# Nanobody mutations at a modelled HNH endonuclease interface

Target, an HNH endonuclease or one domain of it: MNKTNRHGLSRSVPADVKREVRQRCGFGCVICGFAFYEYEHFAPDYVDATEHDPKGMTLLCSQCNQKRARGRLSAHSVALANANPKCLERGFASEMFDFHSDPIEIVFAGVTFYNCKHLIVVNERPILSVEPSLGGDSPVMLSGIFCDSVGRETLYITENEWSVDADYWDVDCEGPRITIRSAPRQITLVLRLNSPKGIVIERIDMLFEGVRFIGNKDELKFSFDGIHWRKWIGCSVENCMIGIAISSSHVAANDSIYELEV

Starting nanobody (VHH): QVQLQESGGGLVQAGGSLRLSCAAAGRTFGNYTIGWFRQAPGKEREFVGTMRWRSGSTYYADSVKGRFIISRDNAKNTVYLQMNSLKPEDTAVYYCAAEYYFARLSGEYDYWGQGTQVTVSS

Co-folded model of the target and the binder:
Amino acid sequence: MNKTNRHGLSRSVPADVKREVRQRCGFGCVICGFAFYEYEHFAPDYVDATEHDPKGMTLLCSQCNQKRARGRLSAHSVALANANPKCLERGFASEMFDFHSDPIEIVFAGVTFYNCKHLIVVNERPILSVEPSLGGDSPVMLSGIFCDSVGRETLYITENEWSVDADYWDVDCEGPRITIRSAPRQITLVLRLNSPKGIVIERIDMLFEGVRFIGNKDELKFSFDGIHWRKWIGCSVENCMIGIAISSSHVAANDSIYELEV
Amino acid sequence: QVQLQESGGGLVQAGGSLRLSCAAAGRTFGNYTIGWFRQAPGKEREFVGTMRWRSGSTYYADSVKGRFIISRDNAKNTVYLQMNSLKPEDTAVYYCAAEYYFARLSGEYDYWGQGTQVTVSS
């Protein structure tokens, strides 16, 4: 089906090879650090490769790829960047969200938000917020934070720029999706870009300040104790200063108290 | 689990400059917002300025805007407050504080340092 090079090598890169390259490069282009990239052979180039060797492959964004194709970026320069990737040097990979709808649509698992300032608040701390933009390319500014199932921070959003730590286990930015894994087959976040309308959280397994969130396309549920769950299925939250507010009582008081505000 | 230590306070003449440091022990500032506050005797604690560690974005109180500059050093896990054109009204104990990426809606920070005295003589 797929074309091959002169040595019979398919263009399709195996998933385990892709993961090794991502992990070594810090989840972004080795030159610019953008979390929007392709898997590129550089030692040797694809036409001469006999295998998908992760040591001879790297991550390059579309601009850096075009510079290679037009002779404005050498294989030597790519090899130097591959040895000291930008994302590992600075500690993160990042990219901008593109929002140009009014209102933007934020789908958080089974809950859709429109025109809300603080979408979800846990113990008075907003974890996802939308502010008006007073200047720039977008009418709104999204900010937020996501964690994995043990409470380690995974993805940050500041003024529409999302970023991920370069030393996390795996972050895969393929197509319109960002997939974050804490271990093999252990997904903690699937975020789909729905530009220019908004974003969709398709999968989440997060611990934040003692609150466990589990979600898929159909439902969002949370728990204080991992045993008793509350959930929302296919609902909308619109025009709220605070969309969903969750508070827990202190454990010394002998129970956990759920409090929902809409 | 985050311990903040301020340093660099002291006595300085009006019009002078002073640089305060705030270092974190045991953890990096990576996902924190760092705030500077001050409290003069008999007065309530006053906001001075903030910086989001990762982006470097800063915001200042009107009373210090243009005179105070917040900066950072990633390698030392340290935030600085450069205070220029100091006035006697700037005399206070200066505190650094840190909070998880977003402030609580109440505005309370999670961690506070012990403070460092700044005295501006006329």

The target site is built from strands and their connecting loops. It mixes hydrophobic residues such as V121, P126 and I145 with the aromatic F92 and Y156, the basic R125, and acidic residues including E124, E153 and D165.

All structures and binding changes here are computational predictions, not measurements. Numbering runs sequentially along each chain and follows no antibody scheme. Each variant is built on and compared with the baseline, the best design so far. The first baseline is the starting nanobody, which the model cannot place on the target with confidence.

## The CDR2 and CDR3 loops

The first variant carries Y100W in CDR3, enlarging an aromatic residue whose target partners are unknown. Computed binding is essentially unchanged, and the mutation is not kept. The pose stays uncertain, so the extra ring surface has no identifiable role.

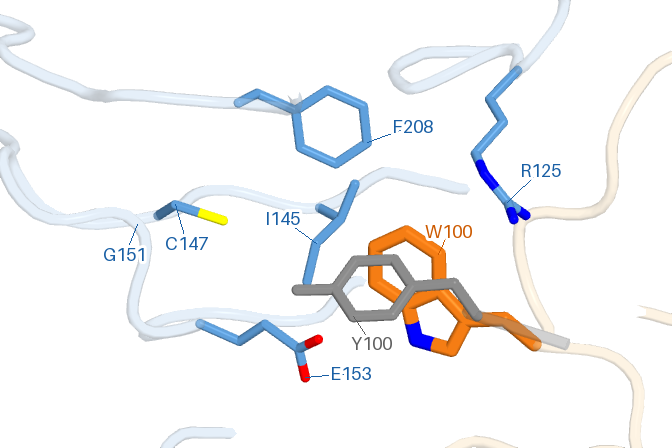
Y100W near target R125, I145, E153 and F208, with the old side chain gray, the new one orange and target residues blue, as in all close-ups. Each close-up shows one of several predicted models, with close polar atoms joined by dashes; the text goes by what most predictions agree on, which may be fewer bonds.

R54Y replaces a CDR2 arginine, also without assigned contacts, with a neutral aromatic residue. This variant is predicted to bind worse and is set aside. No reliable pose emerges, although losing a positive charge could be costly at a site with so many acidic residues.

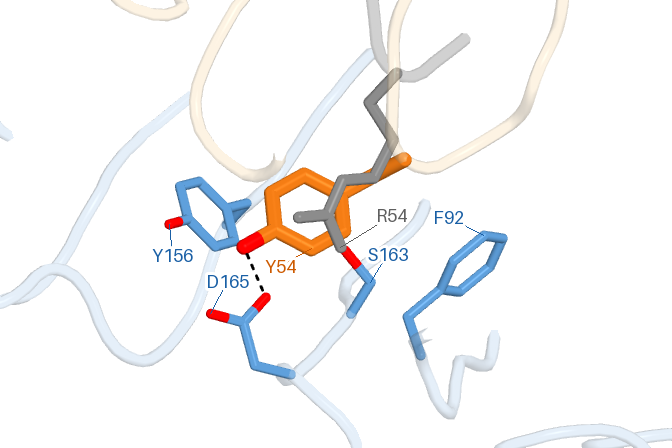
R54Y with target F92, Y156, S163 and D165.

R104H and S106Y together remove a positive charge from CDR3 and add bulk nearby, at positions with no known partners. Computed binding goes down, and the baseline stands. With the placement still unresolved, the loss cannot be assigned to either mutation.

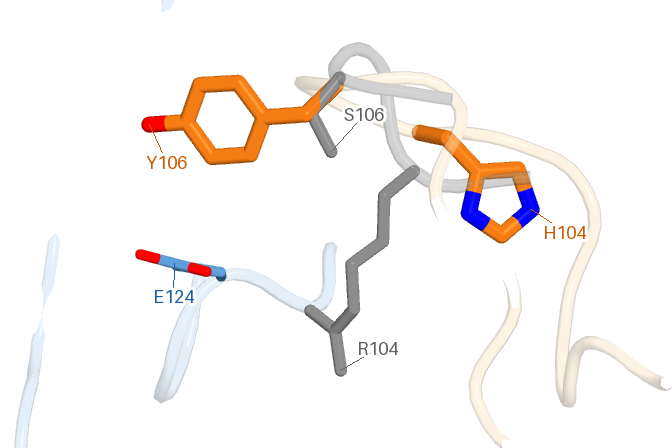
R104H and S106Y near target E124, with the old binder laid onto the new pose.

The pair Y100N and Y101N trades adjacent CDR3 rings, neither yet located on the target, for small polar amides. Predicted binding stays about level, and neither is retained. This variant also lacks a dependable pose, so the tie says little about what the tyrosines could do in a settled interface.

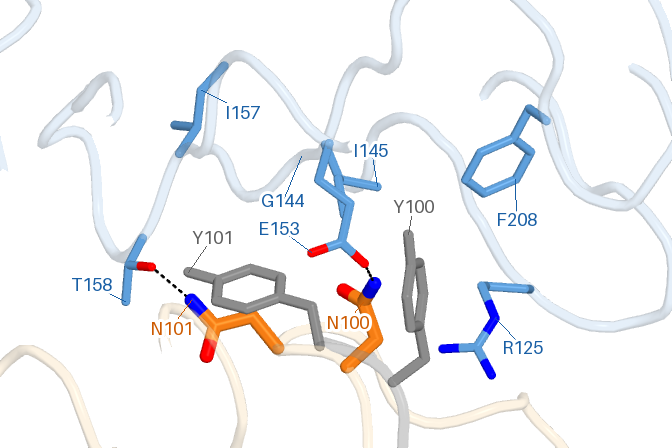
Y100N and Y101N with target R125, I145, E153 and T158.

R104D reverses the charge of a CDR3 arginine whose contacts remain undefined. The variant is predicted to bind worse and is dropped. There is no trustworthy geometry to inspect, but both variants lacking R104 do worse, consistent with a preference for positive charge there.

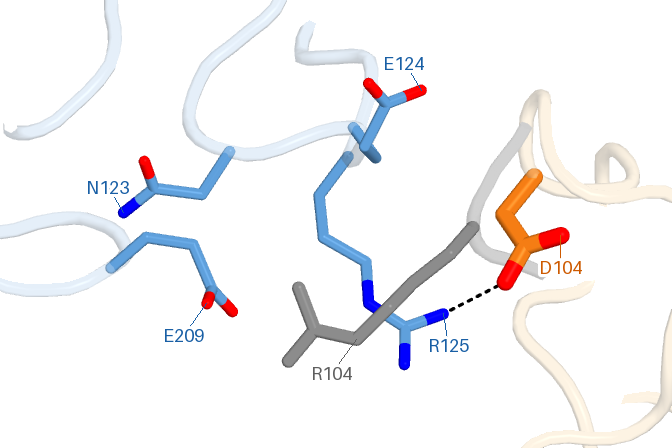
R104D with target N123, E124, R125 and E209.

## CDR1 alongside CDR3

In CDR1, N31E exchanges an amide with no established partner for a longer, negatively charged side chain. Computed binding goes down, so N31 stays. The model again settles on no pose, leaving open whether length or charge is responsible.

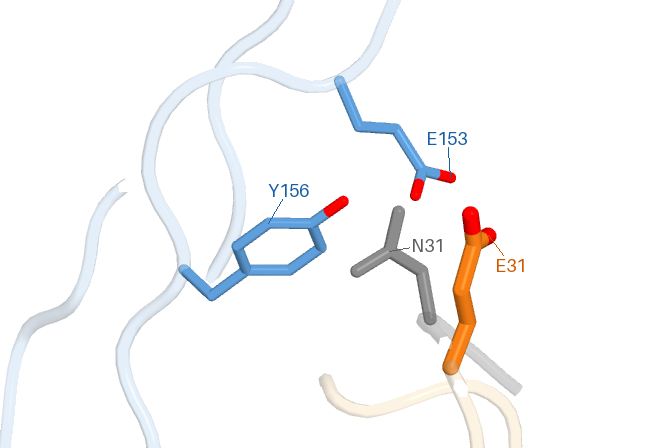
N31E with target E153 and Y156.

Y100D and F102Y alter CDR3 rings that have no mapped contacts, replacing one with a carboxylate and adding a hydroxyl to the other. The combination is predicted to bind worse and is discarded. Both mutations make the loop more polar, which might suit hydrophobic target surface poorly, but no firm pose supports that reading.

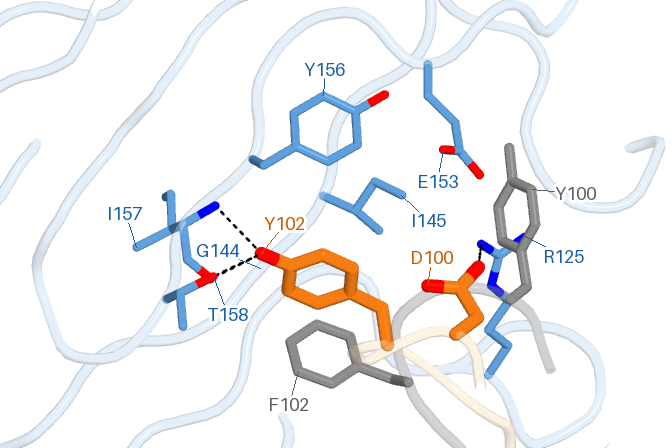
Y100D and F102Y with target R125, G144, I145, E153 and Y156.

L105H puts a polar ring in place of a CDR3 leucine, whose surroundings are likewise uncertain. Predicted binding falls, and the leucine is retained. A loss of hydrophobic packing is plausible, though the variant yields no reliable contacts to confirm it.

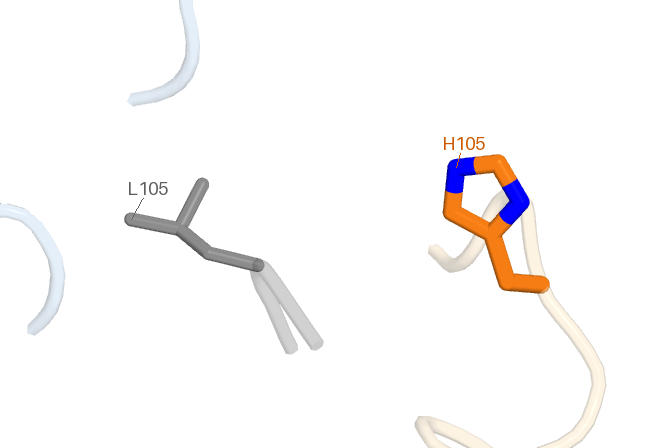
L105H, with the old binder laid onto the new pose and no target residue close enough to draw.

A103L extends a CDR3 methyl group with no known neighbours into a larger hydrophobic side chain. Computed binding hardly moves, and the baseline is unchanged. The added bulk does not resolve how the nanobody sits.

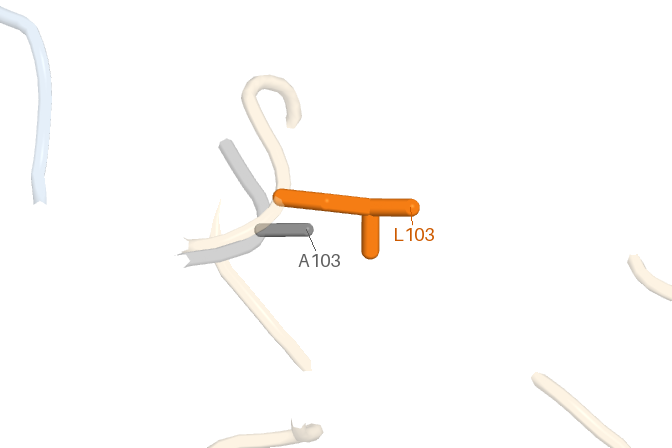
A103L, with no target residue close enough to draw.

N31D turns the unplaced CDR1 amide into a carboxylate of nearly the same shape. Computed binding goes up, and this variant becomes the baseline. The model now gives a confident pose, in which D31 lies against target Y156 and hydrogen-bonds to target T158. Glutamate carries the same charge and does worse than asparagine, so the likely advantage is a strong hydrogen-bond acceptor held at short reach.

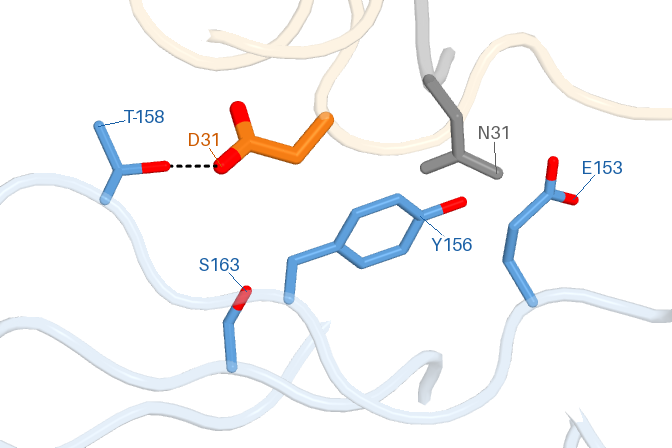
N31D with target E153, Y156, T158 and S163.

D31F and Y32L make this part of CDR1 more hydrophobic. Beforehand, D31 engages target Y156 and T158, while Y32 hydrogen-bonds to target E153. The variant is predicted to bind worse and is not carried forward. F31 rests on target E153, Y156 and D165, and L32 makes no lasting contact. Binder Y101 also gives up its hydrogen bond and packing with target E159 and moves against target Y156. Trading polar bonds for a nonpolar ring beside carboxylates probably hurts, although the mutations are not separated.

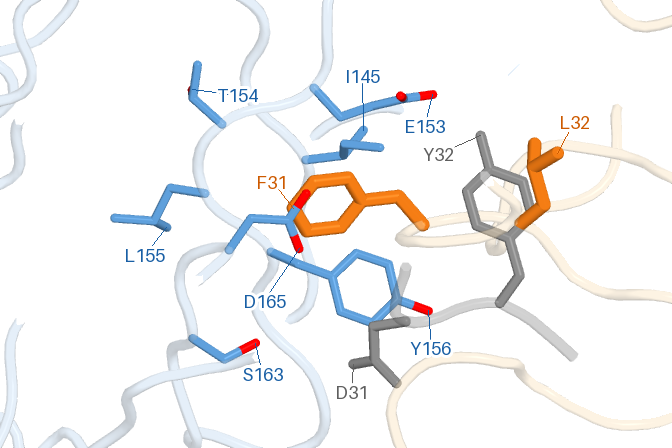
D31F and Y32L with target I145, E153, Y156, S163 and D165.

R27S shortens the CDR1 arginine that forms a salt bridge with target E153. Computed binding drops sharply, and R27 is kept. The nanobody can no longer be placed with confidence. Serine has neither the charge nor the reach to replace the bridge, which suggests that this pairing helps anchor the whole pose.

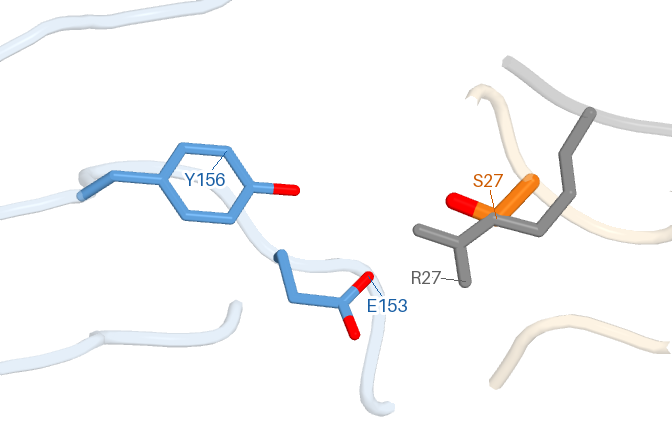
R27S with target E153 and Y156, the variant laid onto the earlier design's pose.

The next variant combines Y32H in CDR1 with F102L in CDR3. Y32 hydrogen-bonds to target E153, and F102 covers target P126, S129, S143 and G144. The pair is predicted to bind better, and both mutations join the baseline. H32 loses the bond to E153 and only grazes target Y156, whereas L102 keeps the phenylalanine's partners and adds target L128. Leucine may fit this strand surface more closely than a flat ring, but neither mutation is tested alone.

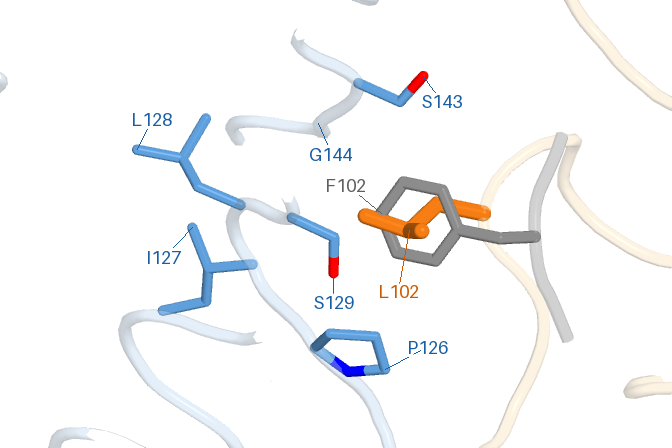
F102L with target P126, I127, L128, S129, S143 and G144.

## The start of CDR3 and the end of CDR1

E99D removes a methylene group from a CDR3 glutamate that has no persistent target contact. Computed binding goes up, and D99 is carried forward. The aspartate forms a salt bridge with target R125. Nearby, binder L102 gains a backbone hydrogen bond to R125 and packing against target I145, and binder R104 settles against target E124, while binder L105 leaves target V121. Since the charge is unchanged, the gain probably comes from better placement of the carboxylate and the loop that follows it.

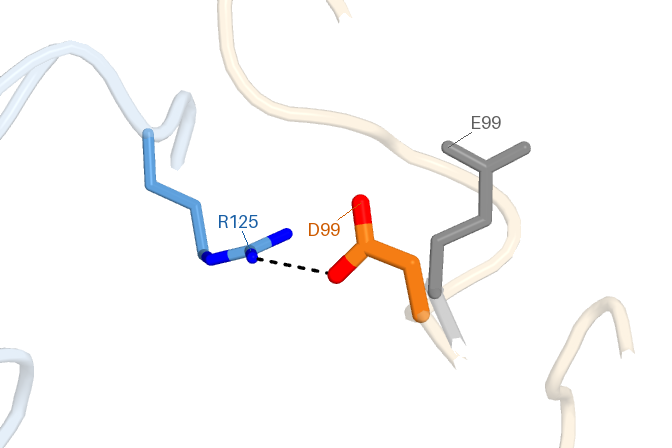
E99D with target R125.

A103V enlarges the CDR3 alanine, which only brushes target R125 and P126. This variant is predicted to bind far worse and is dropped, and its pose becomes uncertain. The faint original contacts do not explain so large a loss. Valine branches next to the backbone and may distort the loop. Leucine, which branches farther out, makes little difference earlier, though on a baseline with no settled pose to lose.

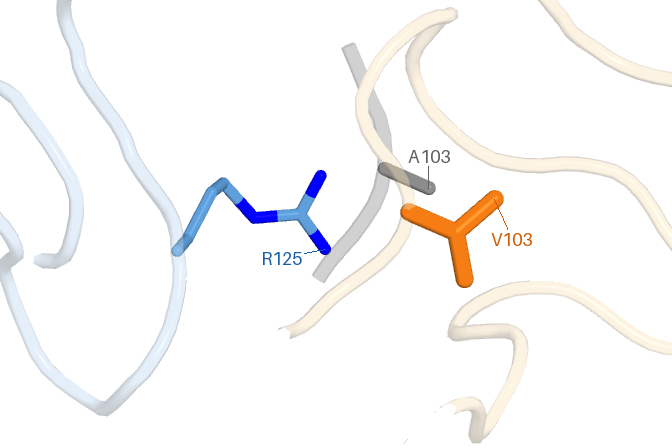
A103V with target R125.

Y100R and Y101P replace the adjacent CDR3 tyrosines. Y100 lies against target R125, I145, E153 and Y156 and hydrogen-bonds to E153, while Y101 packs against target T158 and E159 and hydrogen-bonds to E159. Computed binding goes down steeply, and the baseline holds.

The pose shifts, leaving R100 without a steady partner and P101 just skimming target E161. Binder L102, R104 and L105 lose their packing on target I145, E124 and P126, respectively. Loss of the rings, a new charge near R125 and proline's rigid backbone could each contribute. The earlier tie with asparagines at both positions comes from an unsettled interface, so it does not show that the rings are dispensable here.

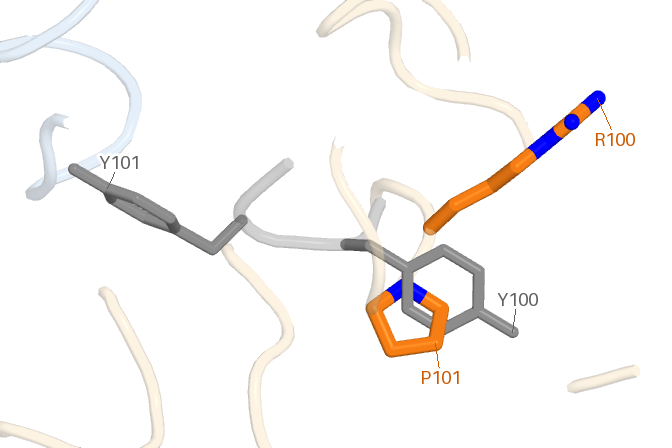
Y100R and Y101P, with the old binder laid onto the new pose and no target residue close enough to draw.

H32W places a larger ring system in CDR1, where histidine makes only glancing contact with target Y156. The variant is predicted to bind better and becomes the baseline. W32 both packs against Y156 and hydrogen-bonds to it, although binder L102 loses contact with target L128. The indole probably succeeds by combining a broad aromatic face with a hydrogen-bond donor that can reach the tyrosine.

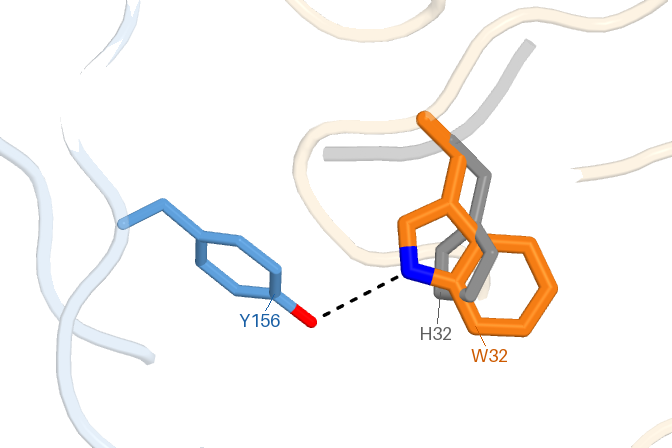
H32W with target Y156.

## The assembled interface

The best design carries N31D, Y32W, E99D and F102L. It has a confident pose and is predicted to bind far better than the starting nanobody.

Final sequence: QVQLQESGGGLVQAGGSLRLSCAAAGRTFGDWTIGWFRQAPGKEREFVGTMRWRSGSTYYADSVKGRFIISRDNAKNTVYLQMNSLKPEDTAVYYCAADYYLARLSGEYDYWGQGTQVTVSS

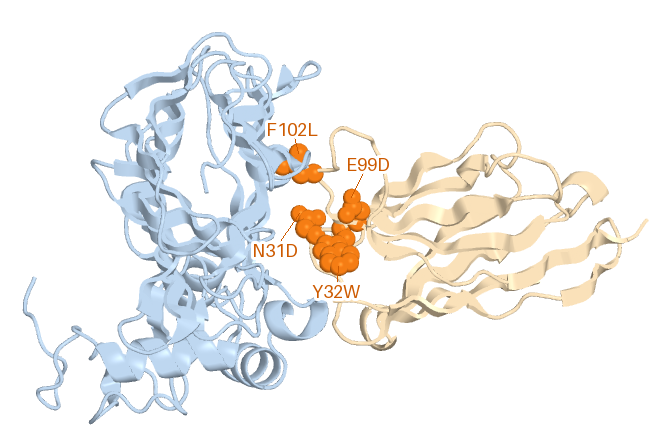
The final complex, with the target pale blue, the binder pale orange and side chains that differ from the start shown as orange spheres.

Around target Y156, the predictions favor a short acid at binder position 31, hydrogen-bonding to target T158, and a large aromatic donor at 32. Long basic side chains flank this patch: binder R27 pairs with target E153, and binder R54 pairs with target D165 while hydrogen-bonding to target S163 and packing on target F92 and Y156.

Around target R125, they favor aspartate at binder position 99, whose salt bridge is joined by another from the unmutated binder D110. Binder Y100 and Y101 supply ring packing and hydrogen bonds to target E153 and E159. Leucines at 102 and 105 cover the surface around target P126, with backbone hydrogen bonds to target R125 and E124, respectively. Binder R104 reaches target E209 despite lying near the like charge of R125. Support for L102 and the tyrosines is less direct, resting on contacts and paired mutations.

The predictions argue against removing the arginines at binder positions 27, 54 and 104, using the longer glutamate at 31 or 99, or placing valine at 103 or histidine at 105. They also disfavor replacing the polar contacts at 31 and 32 together with purely hydrophobic side chains, or exchanging the CDR3 tyrosine pair for arginine and proline.